Mutating a nanobody against a FAS1-like dehydratase domain-containing protein

The target was a FAS1-like dehydratase domain-containing protein from Sphingomonadales, or possibly one domain of it.

Target sequence: MTMQAMPDDLADWIGVLLITSDAAAVVEHGAIQGFAAAIEDGNPLYWDEQAAKPITGGIIAPPALLSAWTRPDRWSPAAVSVARPLELHFRLKERLGYPNAIVASASTEYLEPARPGDRICAEQQLAQLGPVVETRLGKGRYWTLLVHYRRDDGELLGTESLTFFGYGKKAR

Starting nanobody, numbered sequentially rather than by an antibody scheme: QVQLVETGGGLVQPGGSLRLSCTASGFKLRNYATTWYRQAPGKQRELVAVIGPSGDNTNYTDSVRGRFTISRDNTKNMVYLQMNSLKPEDTAVYYCNVVATDSWGQGTQVTVSS

Backbone model:
């Protein structure tokens, strides 16, 4: 059944935890060290268990990898469709009818480091949906997503805030 | 193929109860907040209840609060709406939906009449 023209029900979703992705992989030493080597980051907290132990209680993952641990495999033999890290953005873009979107701002608050052995999920939430505005890119709307990264014991590791601007010809 | 199917509607007297079910094929509901909507004849579709992916975040429209309970069983890929103390104004087609999608099922008719 095709949905009839309806009030914008997206306001009912503000502040509700809408989509949770599954952890893609266990945080592991090899991934930590591979990333650190690729960016030439010699921080002993990523490399040296003995140096890390008195400071952080052991090896930690670089904060910059936080979102990487939740990225799903590109393919799985048993996969029914699973939520992606930015799926909420793509659903909002489609629902609002904007063919174009850009990231207007992004920031991440880091609270606790990920550690070898952790499994991390991403919880996507709509935080704000702005009114239609006129810009150099045309008429469009801003929306802000929060992505909460949690260990499977429930501990919040960090929160990413992403503000998008959707624009272009809106589907009626 | 992604589909949502609503079941459990029927004819019931005022004060009665019904339990609606929503199931999905082609994807897992456990990753999505799921919403029940209803649409009465001549009215716009309205939000009834919402439940978060893990089952812990629920909310209801005021007219059903205390009478309806939304719940989920992620191992069965199902979301439910328990409807108690039904009133004639609850008469509508009920739909489940996930995360602002334009993909809707056929819905299930609930009729509350003496």
């Amino acid at each position: 059944m095709t949905m009839q023209a309806m009030p914008d029900d997206l306001a009912d979703w503000i502040g509700v935890l809408l989509i949770t992705s599954d952890a893609a992989a266990v945080v592991e030493h090899g991934a930590i060290q591979g990333f650190a080597a690729a960016i030439e980051d010699g921080n002993p907290l990523y490399w040296d268990e003995q140096a890390a132990k008195p400071i952080t209680g052991g090896i930690i993952a670089p904060p910059a990898l936080l979102s990487a641990w939740t990225r799903p495999d590109r393919w799985s033999p048993a996969a029914v469709s699973v939520a992606r890290p930015l799926e909420l953005h793509f659903r909002l873009k489609e629902r609002l009818g904007y063919p174009n979107a850009i990231v207007a701002s992004a920031s991440t608050e880091y609270l606790e480091p990920a550690r070898p052995g952790d499994r991390i999920c991403a919880e996507q939430q709509l935080a704000q949906l702005g009114p239609v505005v006129e810009t150099r890119l045309g008429k469009g709307r801003y929306w802000t997503l929060l992505v909460h990264y949690r260990r499977d014991d429930g501990e919040l590791l960090g929160t990413e805030s992403l503000t998008f601007f959707g624009y272009g010809k809106k589907a009626r | 193929q992604v589909q949502l199917v609503e079941t459990g509607g029927g004819l019931v007297q005022p004060g009665g109860s019904l339990r609606l079910s929503c199931t999905a094929s082609g994807f897992k509901l456990r990753n999505y907040a799921t919403t029940w909507y209803r649409q009465a004849p001549g009215k716009q579709r309205e939000l009834v209840a919402v439940i978060g992916p893990s089952g812990d975040n629920t909310n209801y429209t005021d007219s059903v609060r205390g009478r309806f309970t939304i719940s989920r069983d992620n191992t069965k890929n199902m979301v439910y709406l328990q409807m108690n103390s039904l009133k004639p104004e609850d008469t509508a087609v009920y739909y489940c939906n996930v995360v602002a999608t334009d993909s809707w099922g056929q819905g299930t008719q609930v009729t509350v009449s003496s």

Every structure and binding outcome here came from a computer prediction, and none from an experiment.

1. The first candidate changed V to K at position 98 and D to Q at position 102, both in CDR3. V98 had no consistent partner, while D102 grazed target M3 and R95. It underperformed the start badly in silico. The model could not settle on a complex, so neither mutation could be singled out.

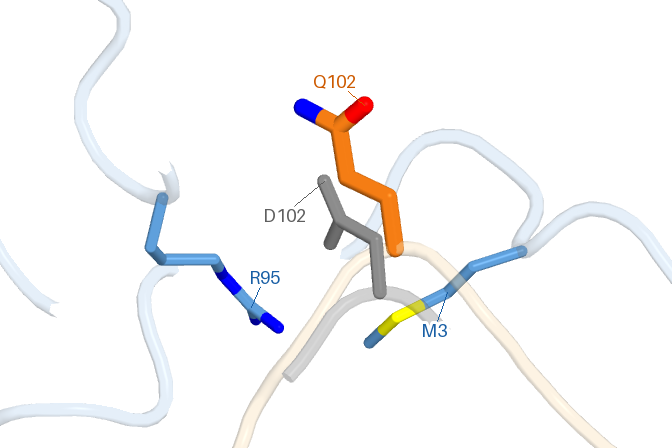
D to Q at position 102, overlaid on the earlier pose, with the old side chain gray, the new one orange and target M3 and R95 blue. In every panel, a dashed line is a polar contact in that particular model; the description keeps to bonds found in a majority of the models.

2. Next came P to Q at position 53 (CDR2) and V to E at position 99 (CDR3). The proline lay along target L17 through T20, and the valine against target L18 and I19. The pair was computed to be highly unfavorable, with no reliable pose. Polar side chains probably suited this largely hydrophobic stretch poorly.

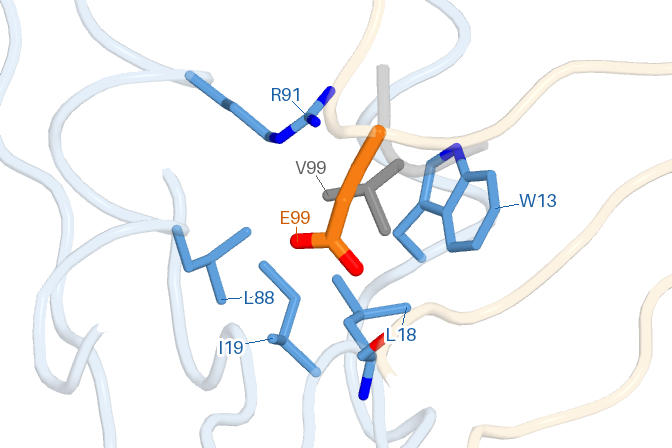
V to E at position 99, overlaid near target W13, L18, I19 and L88.

3. A to W at position 33 (CDR1) was paired with V to N at position 98. A33 rested on target L18 and shared a backbone hydrogen bond with it, whereas V98 had no regular contact. By the model, this candidate was far less likely to bind than the start. No dependable complex emerged, perhaps because a larger residue at 33 held the backbones apart.

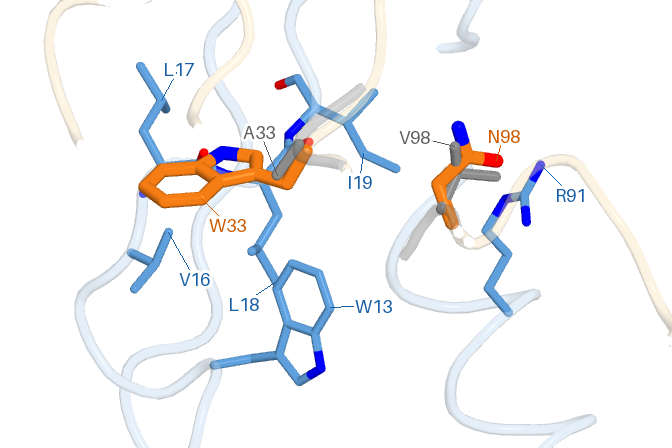
A to W at position 33 and V to N at position 98, overlaid near target W13, L18 and I19.

4. This candidate carried N to I at position 31 (CDR1) and V to Q at position 99. N31 hydrogen-bonded to target T20 and D22, and V99 covered target L18 and I19. Binding was predicted to weaken greatly, and the placement was uncertain. Losing a hydrogen-bonding amide, burying a new one, or both could have been responsible.

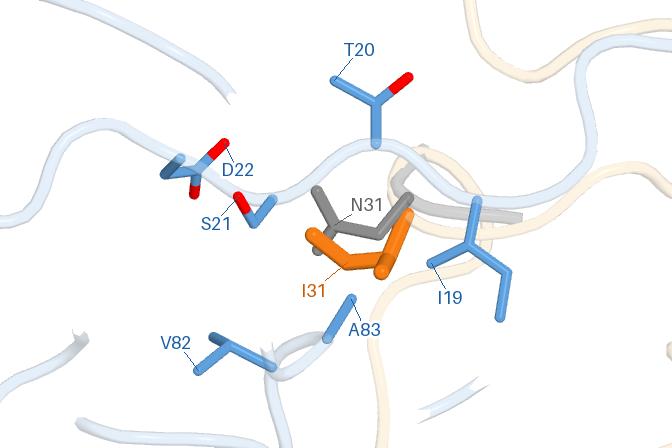
N to I at position 31, overlaid near target T20, S21 and D22.

5. V to L at position 50 (CDR2) came with T to S at position 101 (CDR3). V50 brushed target W13 and V16, and T101 brushed target R91 and R95. The candidate was far superior by the score and became the best design so far. Both new residues still made only glancing contact, which did not explain the gain. Elsewhere, binder K28 gained a salt bridge to target D22 and binder V99 a backbone hydrogen bond to target R91, while binder W104 left target M3.

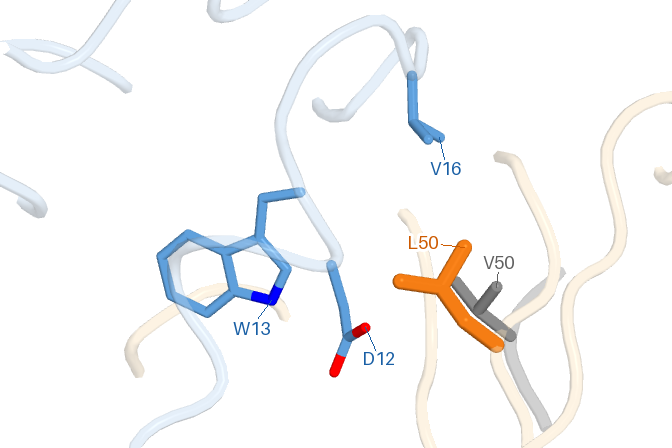
V to L at position 50, beside target D12, W13 and V16.

6. The new background received Y to R at position 32 (CDR1) and L to M at position 50. Y32 lay against target I19, E87 and R91 and hydrogen-bonded to E87, while L50 skimmed target D12, W13 and V16. This underperformed the best design so far in silico. R32 formed a salt bridge with target E87 and M50 settled on target V16, but both bonds gained in candidate 5 disappeared. The new charge pair apparently did not offset the losses.

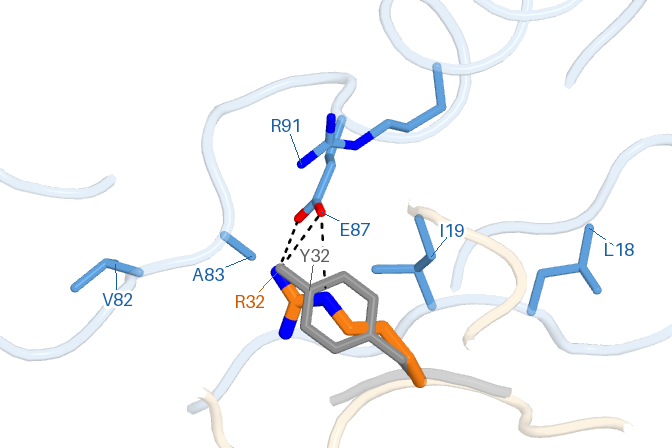
Y to R at position 32, beside target I19, E87 and R91.

7. Y to P at position 32 was combined with A to D at position 100 (CDR3). The tyrosine contacted target I19, E87 and R91, and the alanine target W13 and R91. The result was far inferior by the score and had no trustworthy pose. Proline may have distorted the backbone between binder N31 and A33, or aspartate may have been poorly accommodated beside target W13.

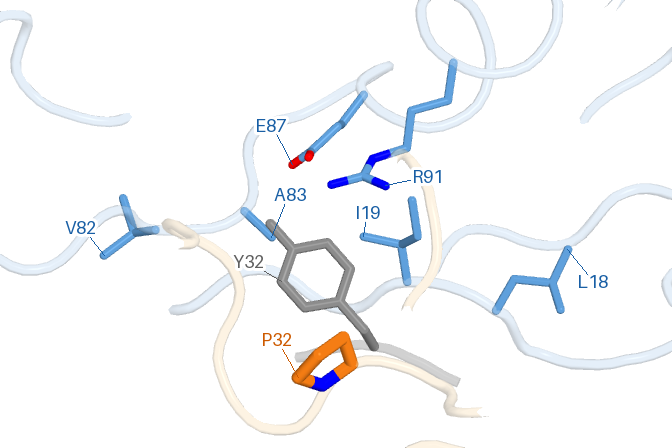
Y to P at position 32, overlaid near target I19, E87 and R91.

8. The mutations were R to Y at position 30 (CDR1) and V to D at position 99. R30 made a salt bridge with target D22, while V99 touched target W13 and L18 and made a backbone hydrogen bond to target R91. They were predicted to weaken binding sharply, leaving the complex unresolved. As with glutamate and glutamine at 99, burying a polar group was a plausible cause, though tyrosine also removed a charge.

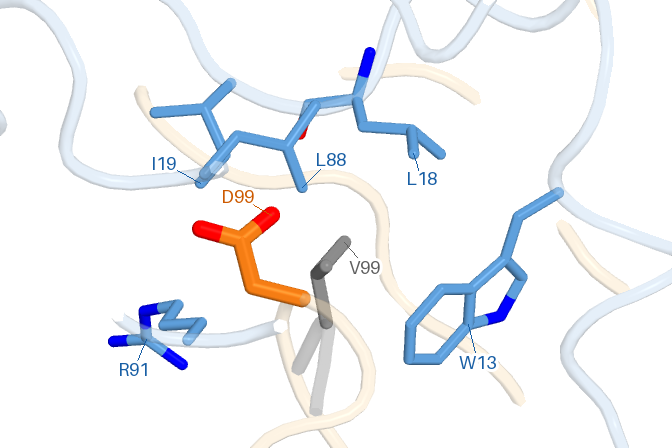
V to D at position 99, overlaid near target W13, L18 and R91.

9. N to F at position 31 and A to N at position 33 replaced the residues whose backbones paired with target T20 and L18. The combination was computed to be very unfavorable, and no convincing pose was found. Bulkier side chains may have obstructed that pairing.

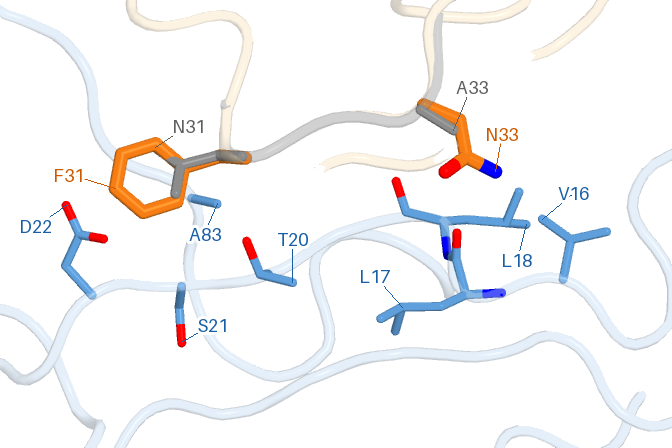
N to F at position 31 and A to N at position 33, overlaid near target L18, T20 and D22.

10. Y to W at position 32 came with a reversal, S to T at position 101. Y32 leaned on target I19, E87 and R91, and S101 just reached target R91. The candidate was about level by the score and was not kept. W32 retained the ring's neighbors and added target A83, but the hydrogen bond to target E87 and binder K28's salt bridge were lost. Gains and losses may have cancelled, with T101 remaining peripheral.

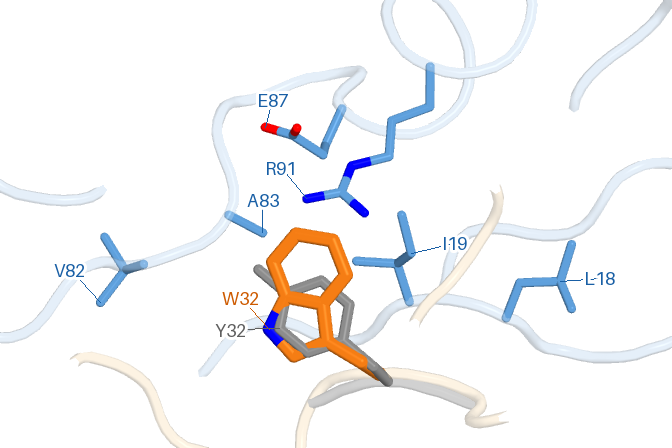
Y to W at position 32, beside target I19, A83, E87 and R91.

11. Here the mutations were Y to G at position 32 and P to G at position 53. The tyrosine ring had touched target I19, E87 and R91, and the proline target L17 and T20. Predicted binding was essentially unchanged, so candidate 5 stayed. The nanobody shifted, with G32 scarcely in contact, binder G53 and N57 hydrogen-bonding to the backbone of target L17, and binder N59 to that of target D12. These bonds seemingly compensated for the lost contacts.

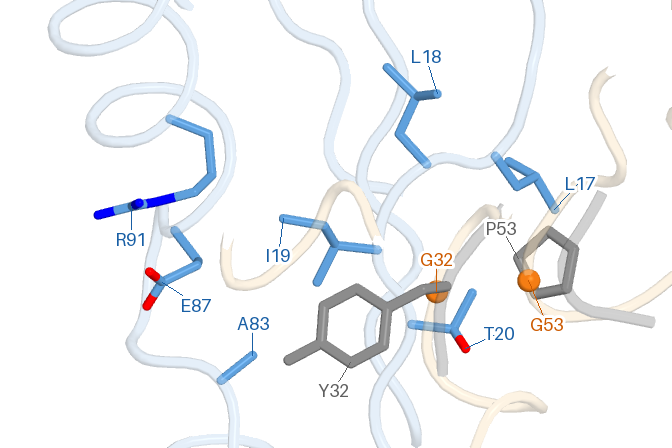
Y to G at position 32 and P to G at position 53, beside target L17, I19, T20 and E87.

12. Y to D at position 32 was tried with A to L at position 100. Y32 sat against target I19, E87 and R91, and A100 against target W13 and R91. The model rated this one less likely to bind. D32 formed a salt bridge with target R91, and L100 additionally reached target L92 and R95, but binder K28 lost target D22. As in candidate 6, a charge at 32 may have been a poor trade for the ring.

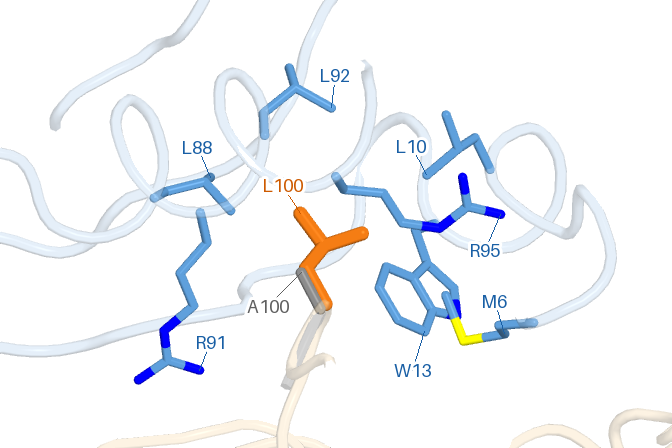
A to L at position 100, beside target W13, R91, L92 and R95.

13. L to M at position 50 was paired with P to R at position 53. L50 lightly touched target D12, W13 and V16, and P53 rested on target L17 and T20. In silico, the candidate underperformed by a wide margin, with no reliable placement. Since M50 had allowed a pose in candidate 6, the long, charged arginine was the likelier cause.

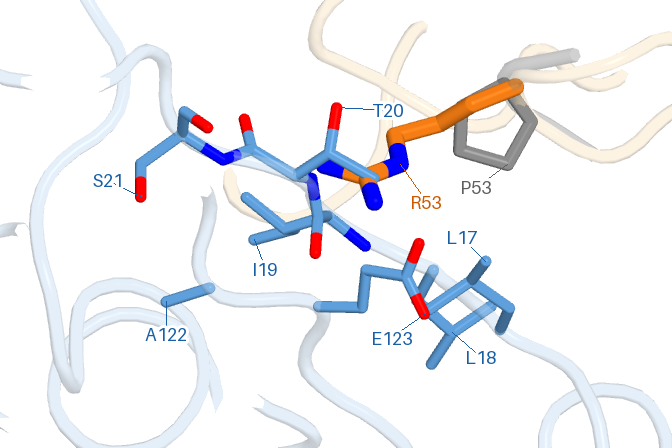
P to R at position 53, overlaid near target L17, T20 and E123.

14. This candidate changed R to K at position 30 and N to Q at position 57 (CDR2). R30 paired with target D22, while N57 only grazed target V16 and L17. The mutations were predicted to strengthen binding, and both entered the best design so far. K30 kept the salt bridge, and Q57 lay on target V16 and hydrogen-bonded to the backbone of target G15 and L17. Glutamine's extra reach plausibly helped, although it was never tested alone.

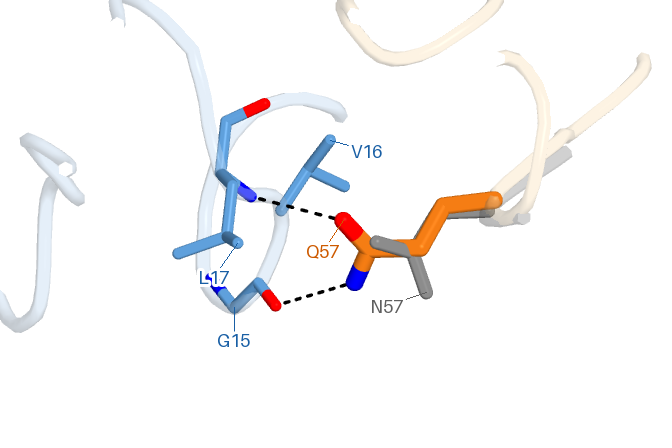
N to Q at position 57, beside target G15, V16 and L17.

15. Next were L to A at position 50 and P to A at position 53. L50 by now sat against target W13 and V16, and P53 against target L17 and T20. The candidate was inferior to candidate 14 by the score. A50 kept only target W13 and A53 only target L17, adding a backbone hydrogen bond there, while binder Y32 lost target E87. The smaller side chains probably fitted this pose more loosely.

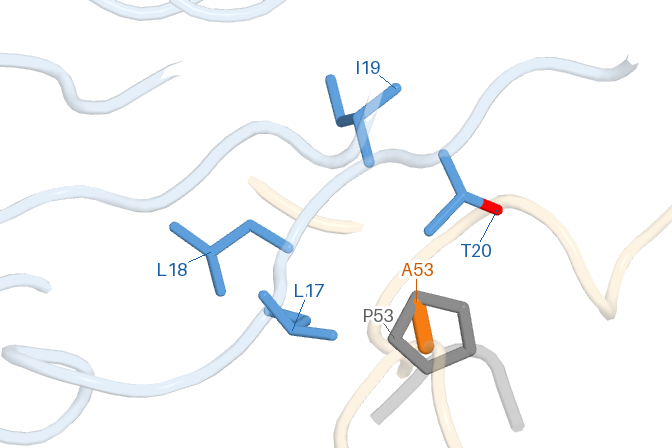
P to A at position 53, beside target L17 through T20.

16. L to F at position 29 (CDR1) accompanied A to R at position 100. L29 had no lasting target contact, and A100 touched target W13 and R91. This outperformed candidate 14 in silico, and both mutations were carried forward. R100 hydrogen-bonded to target S81, while target R91 gained backbone hydrogen bonds with binder R100 and S101 and a salt bridge with binder D102. CDR3 seemed better seated, but F29, still without a steady contact, could have helped indirectly.

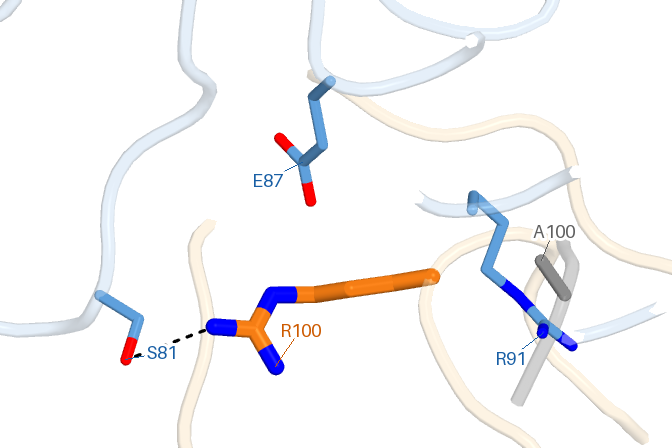
A to R at position 100, with the old binder overlaid on the new pose, beside target S81, E87 and R91.

17. N to G at position 31 was combined with D to N at position 102. N31 hydrogen-bonded to target T20 and D22, and D102 paired with target R91. Against candidate 16, this was computed to be strongly unfavorable, and the pose was undetermined. Removing the amide at 31 and the charge at 102 could each have contributed.

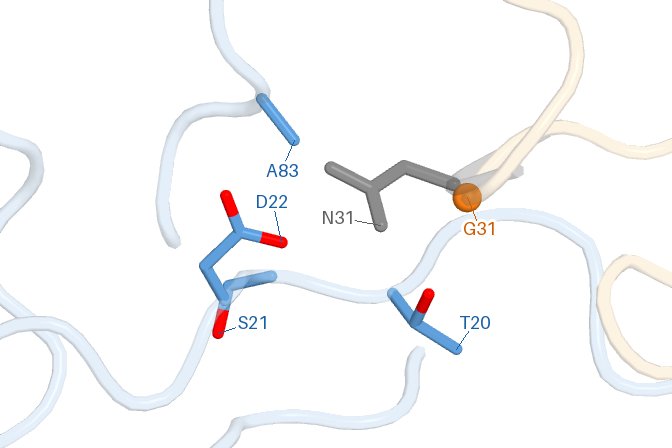
N to G at position 31, overlaid near target T20, S21 and D22.

18. N to V at position 31 and D to H at position 102 replaced the same partners of target T20, D22 and R91. Binding became far less likely by the model, which found no dependable complex. Valine offered no side-chain hydrogen bonds and histidine no negative charge, suggesting the same explanation.

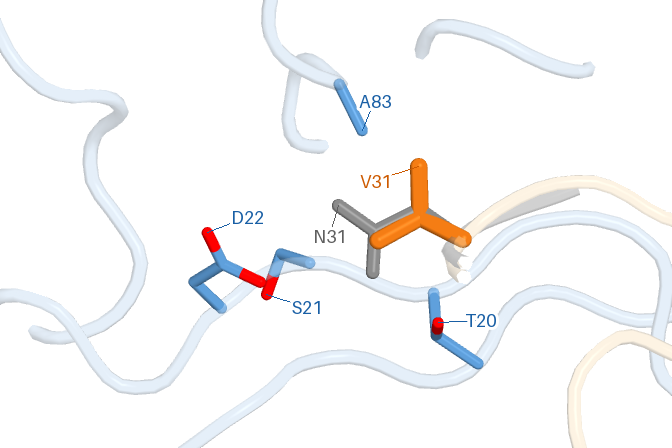
N to V at position 31, overlaid near target T20, D22 and A83.

Candidate 16 was the overall best, far superior to the start by the score and with a confidently predicted interface. Its new residues were F29, K30, L50, Q57, R100 and S101.

Final sequence: QVQLVETGGGLVQPGGSLRLSCTASGFKFKNYATTWYRQAPGKQRELVALIGPSGDQTNYTDSVRGRFTISRDNTKNMVYLQMNSLKPEDTAVYYCNVVRSDSWGQGTQVTVSS

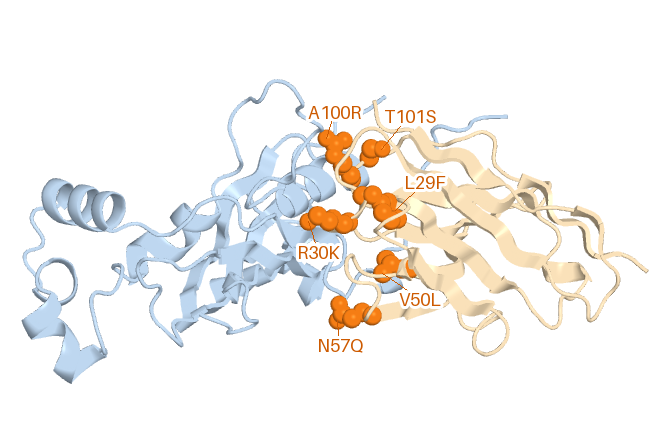
The whole final complex, with the target pale blue, the binder pale orange and side chains that differ from the start as orange spheres.

The predictions favored a binder whose CDR1 backbone paired with target L18 and T20, with asparagine at 31, a small alanine at 33, and positive charges at 28 and 30 facing target D22. They favored hydrophobic L50 and V99 over the patch formed by target W13, V16, L18 and I19, a compact proline at 53, and a glutamine at 57 reaching the target backbone. Position 32 suited an aromatic ring, although glycines at both 32 and 53 were tolerated in a shifted pose. In CDR3, the preferred arrangement placed R100, S101 and a negative D102 around target R91.

The predictions disfavored candidates with polar or acidic residues at 99, larger residues at 33, long polar ones at 53, a charge or proline at 32, or a replacement for binder N31 or D102. Because mutations always came in pairs, each of these single-position preferences is an inference.